Designing a minibinder for a putative Nitrospira gamma-glutamylcyclotransferase

Target, a putative gamma-glutamylcyclotransferase from unclassified Nitrospira (possibly one domain of it): MTPVFTYGTLEIPEVMEAVTGQVWASAEAWAKGFAKFLLKGRIYPGMTAVQGSICSGRVYYHIDRRTLEVLDAFEDEVYTRESIEVEVAEGRSLQAYAYLIPPDRRECLTSTSWQPDEFKSKHLVHYLEACKTFHRQLMHGSHPI

Starting minibinder: MFTDEEMVEKIRLYGNLLIKIFKLAGVKFKSENPDPLKVTPKTFSDEEKKKVKKILKKIFKNS

Folding the sequences together gives this model.
């Protein structure tokens, strides 16, 4: 069981449920020294190291190994999964996995902030259906991971 | 119905999520790691376009 910090579409609990097939205990969290930007040509962001910045998101506390494999299969190949320190309420901190844009892939990012309200209004309904489709095919498809 | 241009637009916007869905559904690609931003209508055979557009219709049915 391991914590996973999310800062983009998986920060929305309904998206996390659509991808993994279950609900997870979670809380608001912050990653110091990181910022998120829209990926070029995408509707979702990437987080990368930026000195002095803070990236808000959500930590899911009890992700098992099978679910971590599902998340690895779901996430864009431009990300690298790394353990980072995140803060939760009352200044408490923990180590959590996060899917980052490494420094050598910064060119994949725009300088545009990701707009979660725009994403929710324009894309969420169809993005949820895509996530559910991915989950169904991953669990019941002809090509198990 | 999806035109070729609409198909390409959705693939570019949703990125590798749609590519992964198509691969899991058995869609064949000419490249092992297609770049969603470089996808064109010629990326797919006519037969594969039918599979792709059927999947997209299901996902975007209420758009």
């Amino acid at each position: 069981m391991t914590p996973v910090f999310t800062y983009g579409t998986l920060e929305i609990p309904e998206v996390m449920e659509a991808v993994t097939g279950q609900v997870w205990a979670s809380a608001e969290a912050w990653a110091k020294g990181f910022a998120k930007f829209l990926l070029k040509g995408r509707i979702y962001p990437g987080m990368t190291a930026v000195q002095g910045s803070i990236c808000s998101g959500r930590v899911y506390y009890h992700i098992d190994r099978r679910t971590l494999e599902v998340l690895d299969a779901f996430e864009d190949e431009v990300y690298t999964r790394e353990s980072i320190e995140v803060e939760v309420a009352e200044g408490r901190s923990l180590q959590a996995y996060a899917y980052l844009i490494p420094p050598d892939r910064r060119e994949c990012l725009t300088s545009t902030s990701w707009q979660p309200d725009e994403f929710k209004s324009k894309h969420l309904v169809h993005y949820l259906e895509a996530c559910k489709t991915f989950h169904r095919q991953l669990m019941h498809g002809s090509h198990p991971i | 119905m999806f035109t070729d241009e609409e198909m390409v637009e959705k693939i570019r916007l949703y990125g590798n999520l749609l590519i992964k869905i198509f691969k899991l559904a058995g869609v064949k690609f000419k490249s092992e790691n297609p770049d969603p931003l470089k996808v064109t209508p010629k990326t797919f055979s006519d037969e594969e376009k039918k599979k792709v557009k059927k999947i997209l219709k299901k996902i975007f049915k209420n758009s």

Every structure and binding outcome here is computed, not measured.

1. Problem: What is the expected effect of Leu13Ala + Tyr14Val + Leu24Ala + Gly26Lys on binding? Solution: It is expected to diminish greatly, so the starting design remains the parent. In the parent, binder Leu13 and Tyr14 cover target Ile43, with Tyr14 also reaching His126, Tyr127 and Ala130. Binder Leu24 meets target Phe134, Gln137 and Leu138, while Gly26 has no steady partner. The variant cannot be placed reliably, plausibly because smaller side chains bury too little surface.

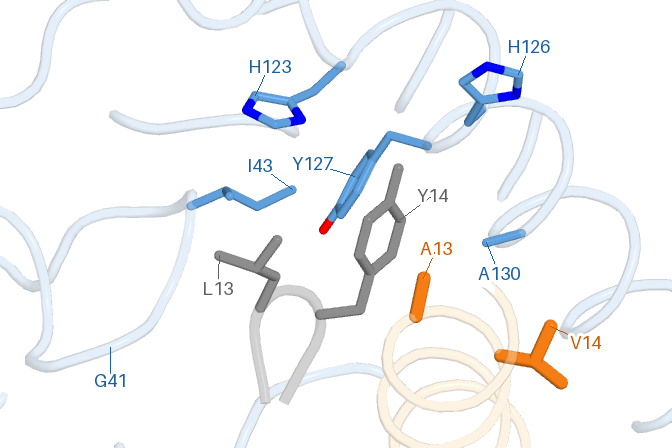
Tyr14Val and Leu13Ala, overlaid on the parent's pose near target Ile43 and Tyr127, with old side chains gray, new ones orange and target residues blue. Only one of the repeated predictions is pictured each time, with dashes for its possible hydrogen bonds; some don't hold up in repeat predictions, and the text doesn't count them.

2. Problem: Consider Phe60Ser. Does it raise, lower or preserve predicted binding? Solution: It lowers it sharply, and the parent stays. Binder Phe60, just past the third helix, rests against target His126. This substitution alone leaves the binding pose uncertain, suggesting that the ring matters, either by covering the histidine or by supporting the binder's fold.

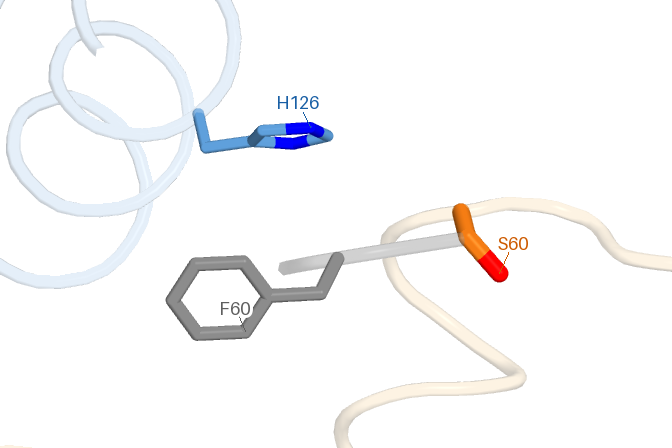
Phe60Ser, overlaid on the parent's pose beside target His126.

3. Problem: Is modelled binding preserved, improved or reduced following Leu13Trp + Tyr14Arg + Leu17Lys + Leu24Phe? Solution: Greatly reduced, and the variant is dropped. No dependable pose emerges. Binder Leu17, in the second helix, normally sits among target Phe74, Tyr127, Ala130 and Phe134. Charges here and at neighboring position 14 probably suit this greasy patch poorly, though the bulkier residues at 13 and 24 may contribute.

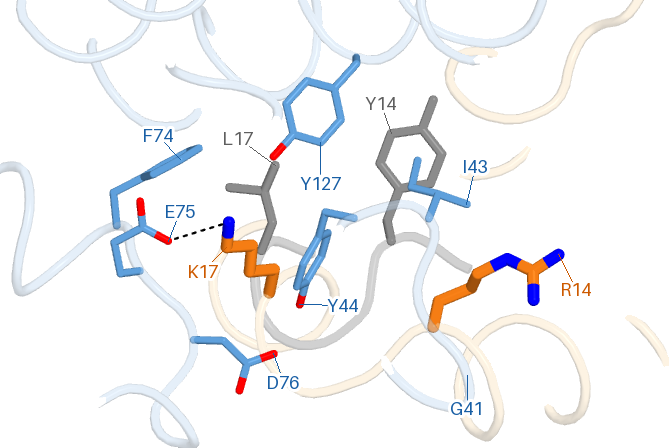
Leu17Lys and Tyr14Arg near target Ile43, Phe74 and Tyr127.

4. Problem: Is Tyr14Leu + Ile21His + Ile59Tyr + Phe60Asp a predicted gain or loss? Solution: Seemingly a large loss, so the parent is kept. Binder Ile21 ordinarily touches target Ala130, Thr133 and Phe134, and binder Ile59 lies against target Glu129 and Ala130. The variant has no trustworthy placement. Removing Phe60 might suffice to explain that, obscuring what the other substitutions do.

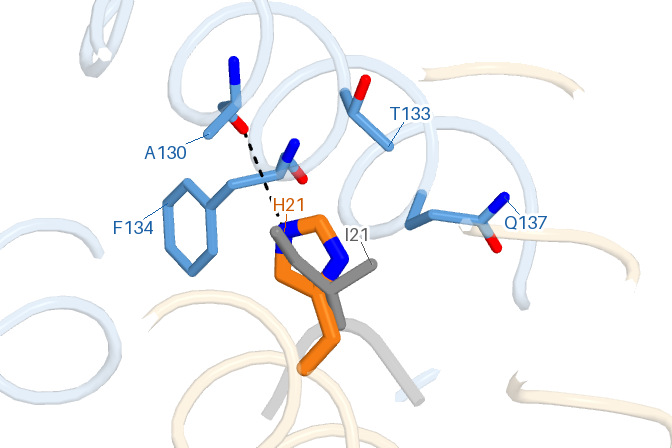
Ile21His beside target Ala130, Thr133 and Phe134.

5. Problem: How is Asn62Asp expected to affect binding? Solution: It should have little effect, and the parent is unchanged. Binder Asn62, in the tail, only grazes target His126, and the aspartate finds no lasting partner. So peripheral a position apparently tolerates a negative charge.

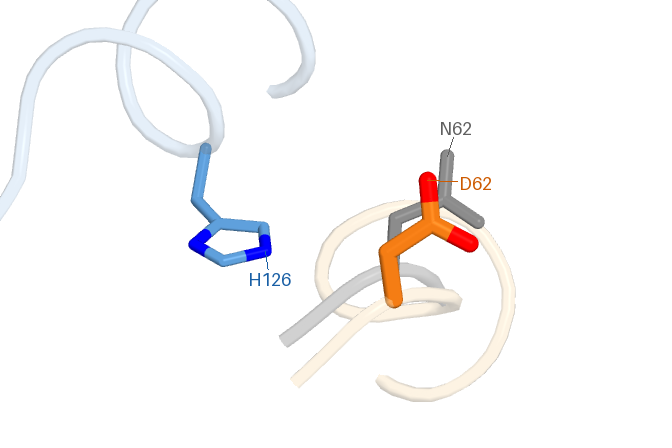
Asn62Asp near target His126.

6. Problem: Does Leu37Asp raise, lower or preserve computed binding? Solution: It raises it, and this variant becomes the parent. Leu37, in a binder loop, leans on target Gly41, whereas Asp37 forms a salt bridge with target Arg42. Binder Arg12 gains a backbone hydrogen bond to Arg42, and binder Lys20 bonds to the backbone of target Phe74. Some packing by binder Tyr14, Lys20 and Ile21 is lost, but pairing opposite charges appears to be worth more.

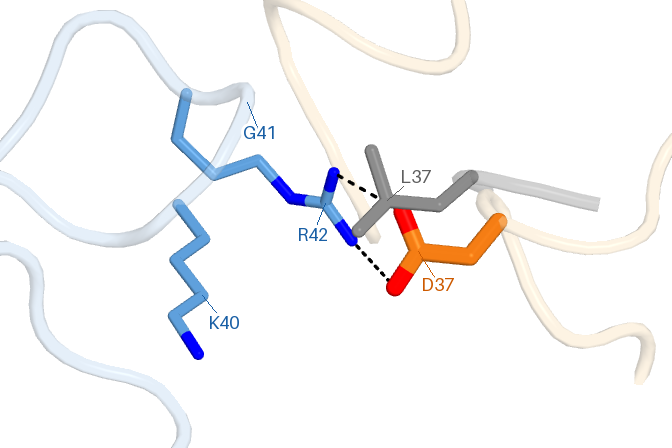
Leu37Asp beside target Lys40, Gly41 and Arg42.

7. Problem: Following Leu13Val + Ile21Phe + Asp37Gln + Phe60Lys, is predicted binding preserved, improved or reduced? Solution: Severely reduced, and the Asp37 parent stands. The variant gives up both the charge that pairs with target Arg42 and the ring against target His126, while reshaping the side chains facing target Ile43 and Phe134. Its position on the target is unresolved, and the blame cannot be divided.

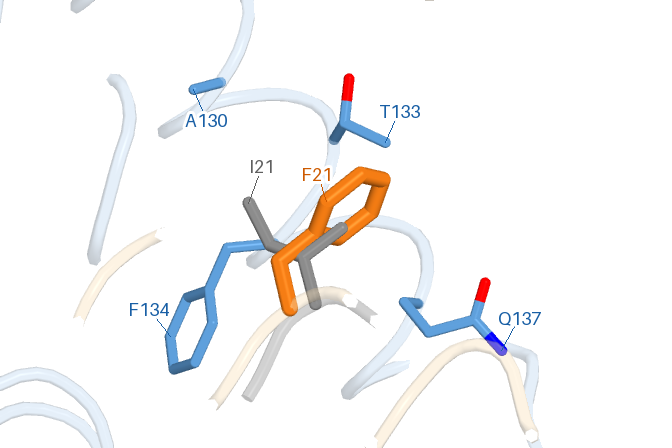
Ile21Phe near target Ala130, Thr133 and Phe134.

8. Problem: Is Gly15Ala + Leu17Met + Leu24Tyr + Ile59Tyr a gain or a loss for modelled binding? Solution: Seemingly a heavy loss, and it is set aside. No convincing complex forms. Binder Gly15 only skims target Arg42 and Tyr44, but glycine may ease the turn into the second helix. Alternatively, the branched side chains at 17, 24 and 59 may fit the target better than methionine and tyrosines do.

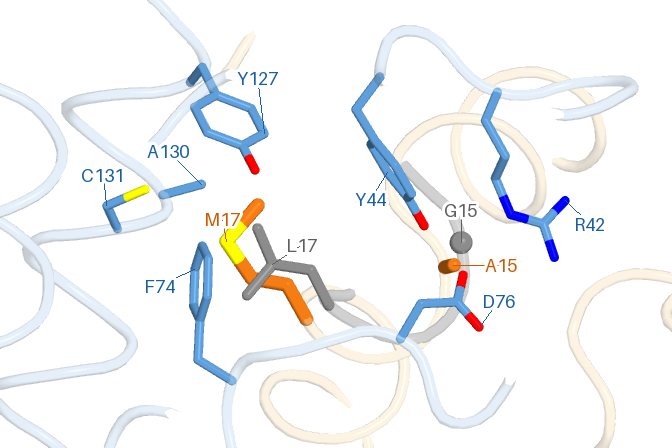
Leu17Met and Gly15Ala near target Tyr44, Phe74 and Tyr127.

9. Problem: What should Arg12Ala + Leu13Met + Lys20Pro + Lys58Gln do to binding? Solution: It is expected to diminish markedly, so the parent stays. Binder Ala12 and Met13 keep the backbone bonds to target Arg42 and Ile43, and position 58 still just brushes target Glu129. Binder Lys20, however, bonds to the backbone of target Ala73, Phe74 and Glu75 and pairs with Glu77, while Pro20 retains only contact with target Phe134. Binder Asn16 also loses its hydrogen bonds. Proline is the likeliest culprit, since it removes the amine and can distort the helix.

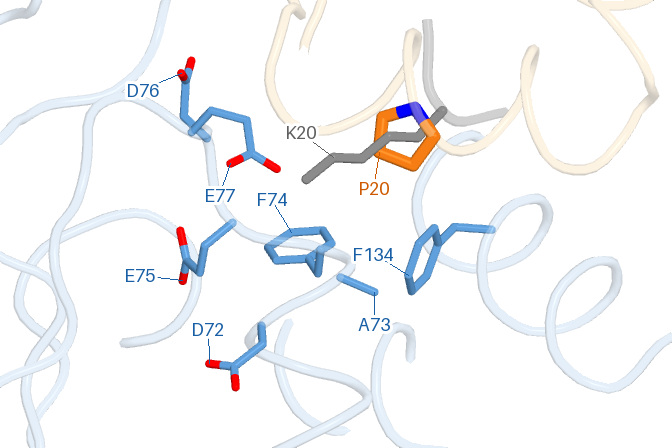
Lys20Pro beside target Ala73, Phe74, Glu75 and Glu77.

10. Problem: Consider Asn62Asp on the current parent. Does it raise, lower or preserve predicted binding? Solution: It roughly preserves it and is not adopted. Neither side chain holds a steady contact with the target. Binder Asn16 loses its hydrogen bond to target Glu77, at no evident cost.

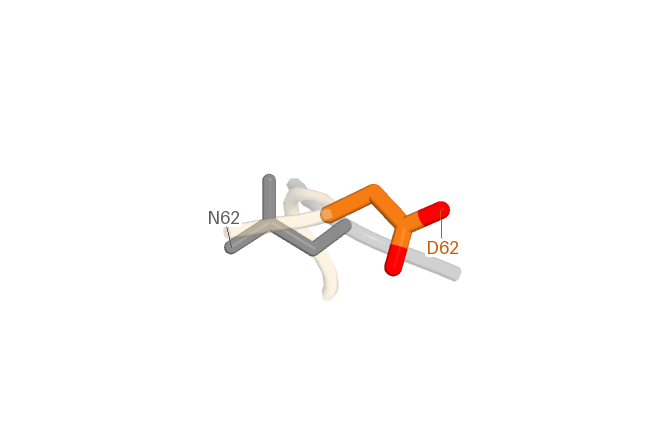
Asn62Asp, with no target residue close enough to be drawn.

11. Problem: Is computed binding preserved, improved or reduced with Tyr14Phe + Asn16Gln + Pro36Lys + Asp37Leu? Solution: Reduced, and the parent is retained. Binder Phe14 keeps the ring contacts but lacks the hydroxyl bond to target Tyr127's backbone. Gln16 still meets target Asp76 and Glu77, and Lys36 loses proline's faint touch on target Arg42. Leu37 lies against Arg42 without a salt bridge, and the backbone bonds of binder Arg12 and Leu13 disappear, as does Lys20's pairing with target Glu77. Added packing apparently fails to repay these polar losses.

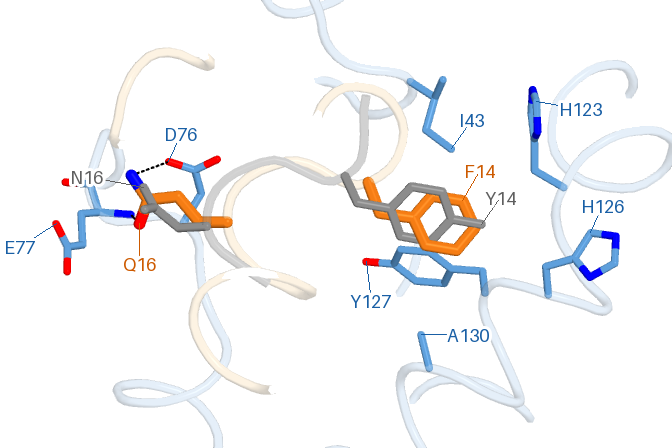
Tyr14Phe and Asn16Gln near target Ile43, Asp76, Glu77 and Tyr127.

12. Problem: Would Tyr14Met + Ile21Pro + Ile59Leu + Phe60Lys be a predicted gain or loss? Solution: Seemingly a major loss, and the parent carries on. The variant settles into no reliable pose. It removes the rings facing target Tyr127 and His126 and puts proline into the second helix opposite target Phe134, any of which could be damaging.

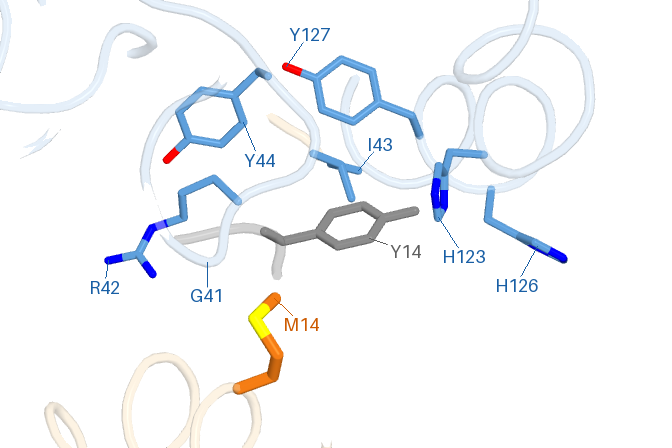
Tyr14Met, overlaid on the parent's pose near target Ile43, His126 and Tyr127.

13. Problem: What is the expected effect of Arg12Lys + Asn16Ser + Lys61Pro + Asn62Asp? Solution: It is expected to enhance binding, making this variant the parent. Binder Lys12 keeps the backbone bond to target Arg42. Ser16 stays against target Asp76 but gives up asparagine's hydrogen bonds to Asp76 and Glu77. Pro61 and Asp62 lightly brush target His126. Binder Tyr14, Lys20 and Ile21 regain contact with target His126, Phe74 and Thr133, respectively. A smaller residue at 16 or a stiffer tail may help the binder seat itself, but no single substitution can take the credit.

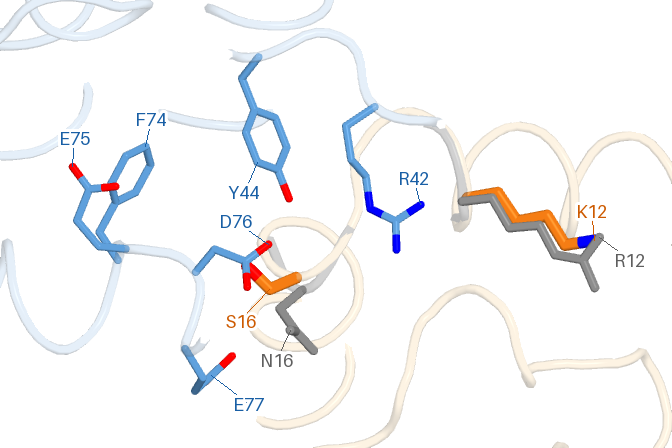
Asn16Ser and Arg12Lys near target Arg42, Asp76 and Glu77.

14. Problem: Take Lys12Tyr + Ser16Tyr + Ile21His + Asp37Gln. Does it raise, lower or preserve modelled binding? Solution: It lowers it steeply, and the parent holds. Binder Tyr12 trades the bond to target Arg42 for contact with Gly41, and Gln37 swaps the salt bridge for a bond to target Lys40's backbone. Tyr16 spreads over target Asp76 and Glu77, while His21 loses target Ala130. Binder Lys20 also loses its pairing with Glu77, perhaps crowded out by Tyr16.

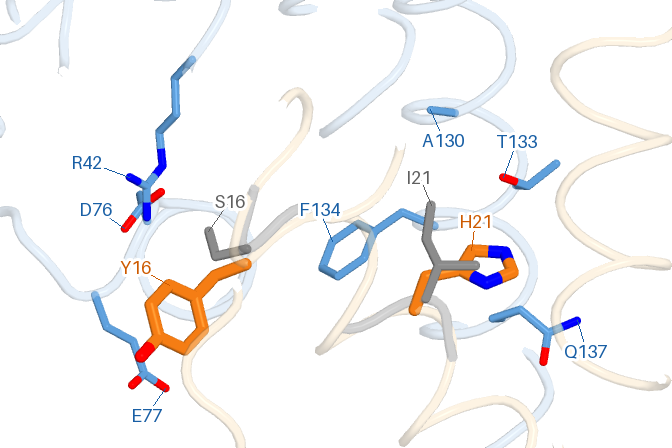
Ile21His and Ser16Tyr near target Asp76, Glu77, Thr133 and Phe134.

15. Problem: Is predicted binding preserved, improved or reduced following Lys12His + Tyr14Trp + Lys20Glu + Ile59Met? Solution: Greatly reduced, so nothing is carried forward. Binder His12 and Trp14 keep their predecessors' partners. Glu20 retains only target Phe134, losing lysine's hydrogen bonds and salt bridge, and is probably repelled by target Asp76 and Glu77. Met59 keeps only target Ala130, losing Glu129 and the backbone bond to His126. Positions 20 and 59 are thus the main suspects.

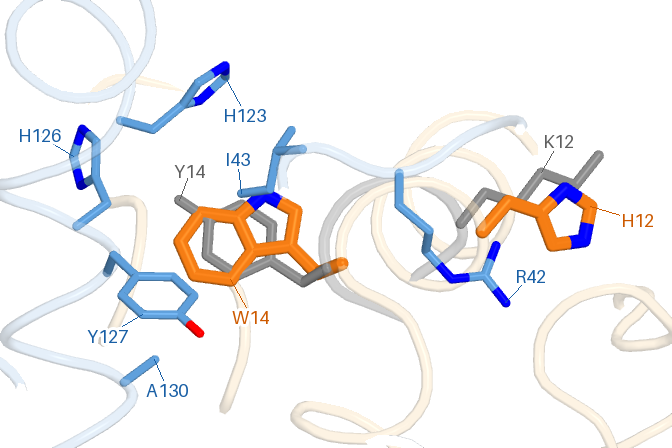
Tyr14Trp and Lys12His near target Arg42, Ile43, His126 and Tyr127.

16. Problem: Is Lys12Gln + Tyr14Asn + Gly15Leu + Leu24Tyr a gain or a loss for computed binding? Solution: Seemingly a substantial loss, and the parent remains. Binder Tyr24 keeps leucine's partners, but Asn14 scarcely reaches target Ile43 and Tyr127. Gln12 loses the bond to target Arg42, Leu15 makes no stable contact, and binder Leu13 lets go of Ile43. The damage seems to center on the end of the first helix and the turn after it.

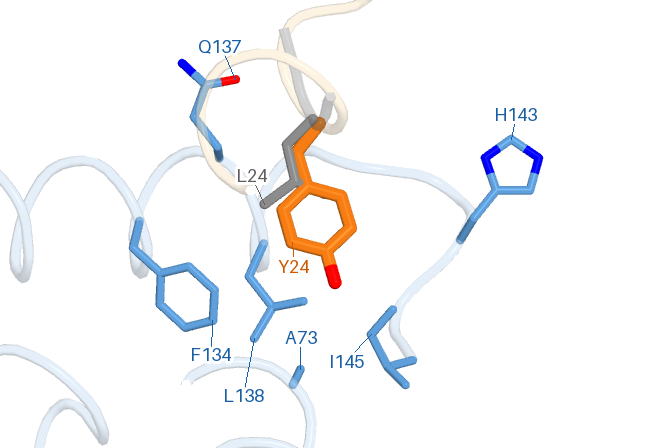
Leu24Tyr beside target Phe134, Gln137 and Leu138.

17. Problem: How is Ile21Ser + Leu24Glu + Pro36Glu + Asp37Glu expected to affect binding? Solution: It is expected to diminish it greatly, leaving the parent in place. Binder Ser21 hardly reaches isoleucine's partners, and Glu24 leaves target Phe134 and Leu138, touching Gln137 and His143. Polar side chains probably cover this hydrophobic surface poorly. Glu36 and Glu37 only graze target Arg42, so negative charge alone does not appear to guarantee the salt bridge.

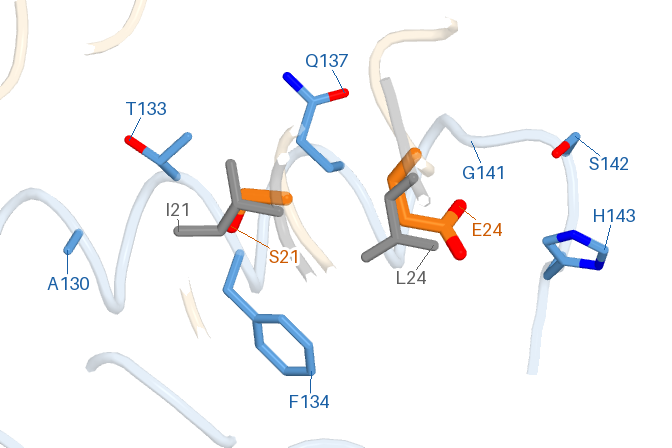
Leu24Glu and Ile21Ser near target Thr133, Phe134, Gln137 and His143.

The best design overall is variant 13, carrying Arg12Lys + Asn16Ser + Leu37Asp + Lys61Pro + Asn62Asp. It is predicted to bind far better than the starting design, with a confidently modelled interface.

Final sequence: MFTDEEMVEKIKLYGSLLIKIFKLAGVKFKSENPDPDKVTPKTFSDEEKKKVKKILKKIFPDS

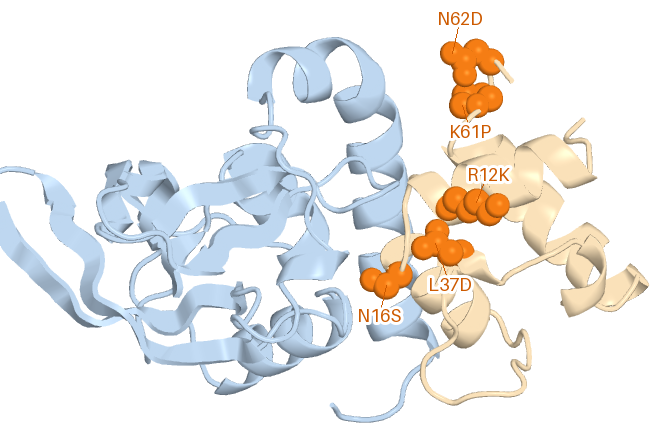
The final complex, with the target pale blue, the binder pale orange and side chains that differ from the start as orange spheres.

The predictions favor a hydrophobic core with polar anchors around it. Binder Leu17, Ile21 and Leu24 cover the target surface around Phe134, while Leu13 and the ring of Tyr14 cover target Ile43 and Tyr127. Binder Ile59 and Phe60 meet target His126. At the edges, the models favor lysine at binder position 20 for target Glu77 and the backbone before it, aspartate at 37 for target Arg42, and backbone bonds from 12 and 13 to target Arg42 and Ile43. Serine suffices at 16, and 62 accepts asparagine or aspartate.

The predictions argue against small or charged residues in the core, proline within the second helix, an acid at 20 and loss of the ring at 60. Only positions 37, 60 and 62 are varied alone, so the other preferences are inferred from combined substitutions.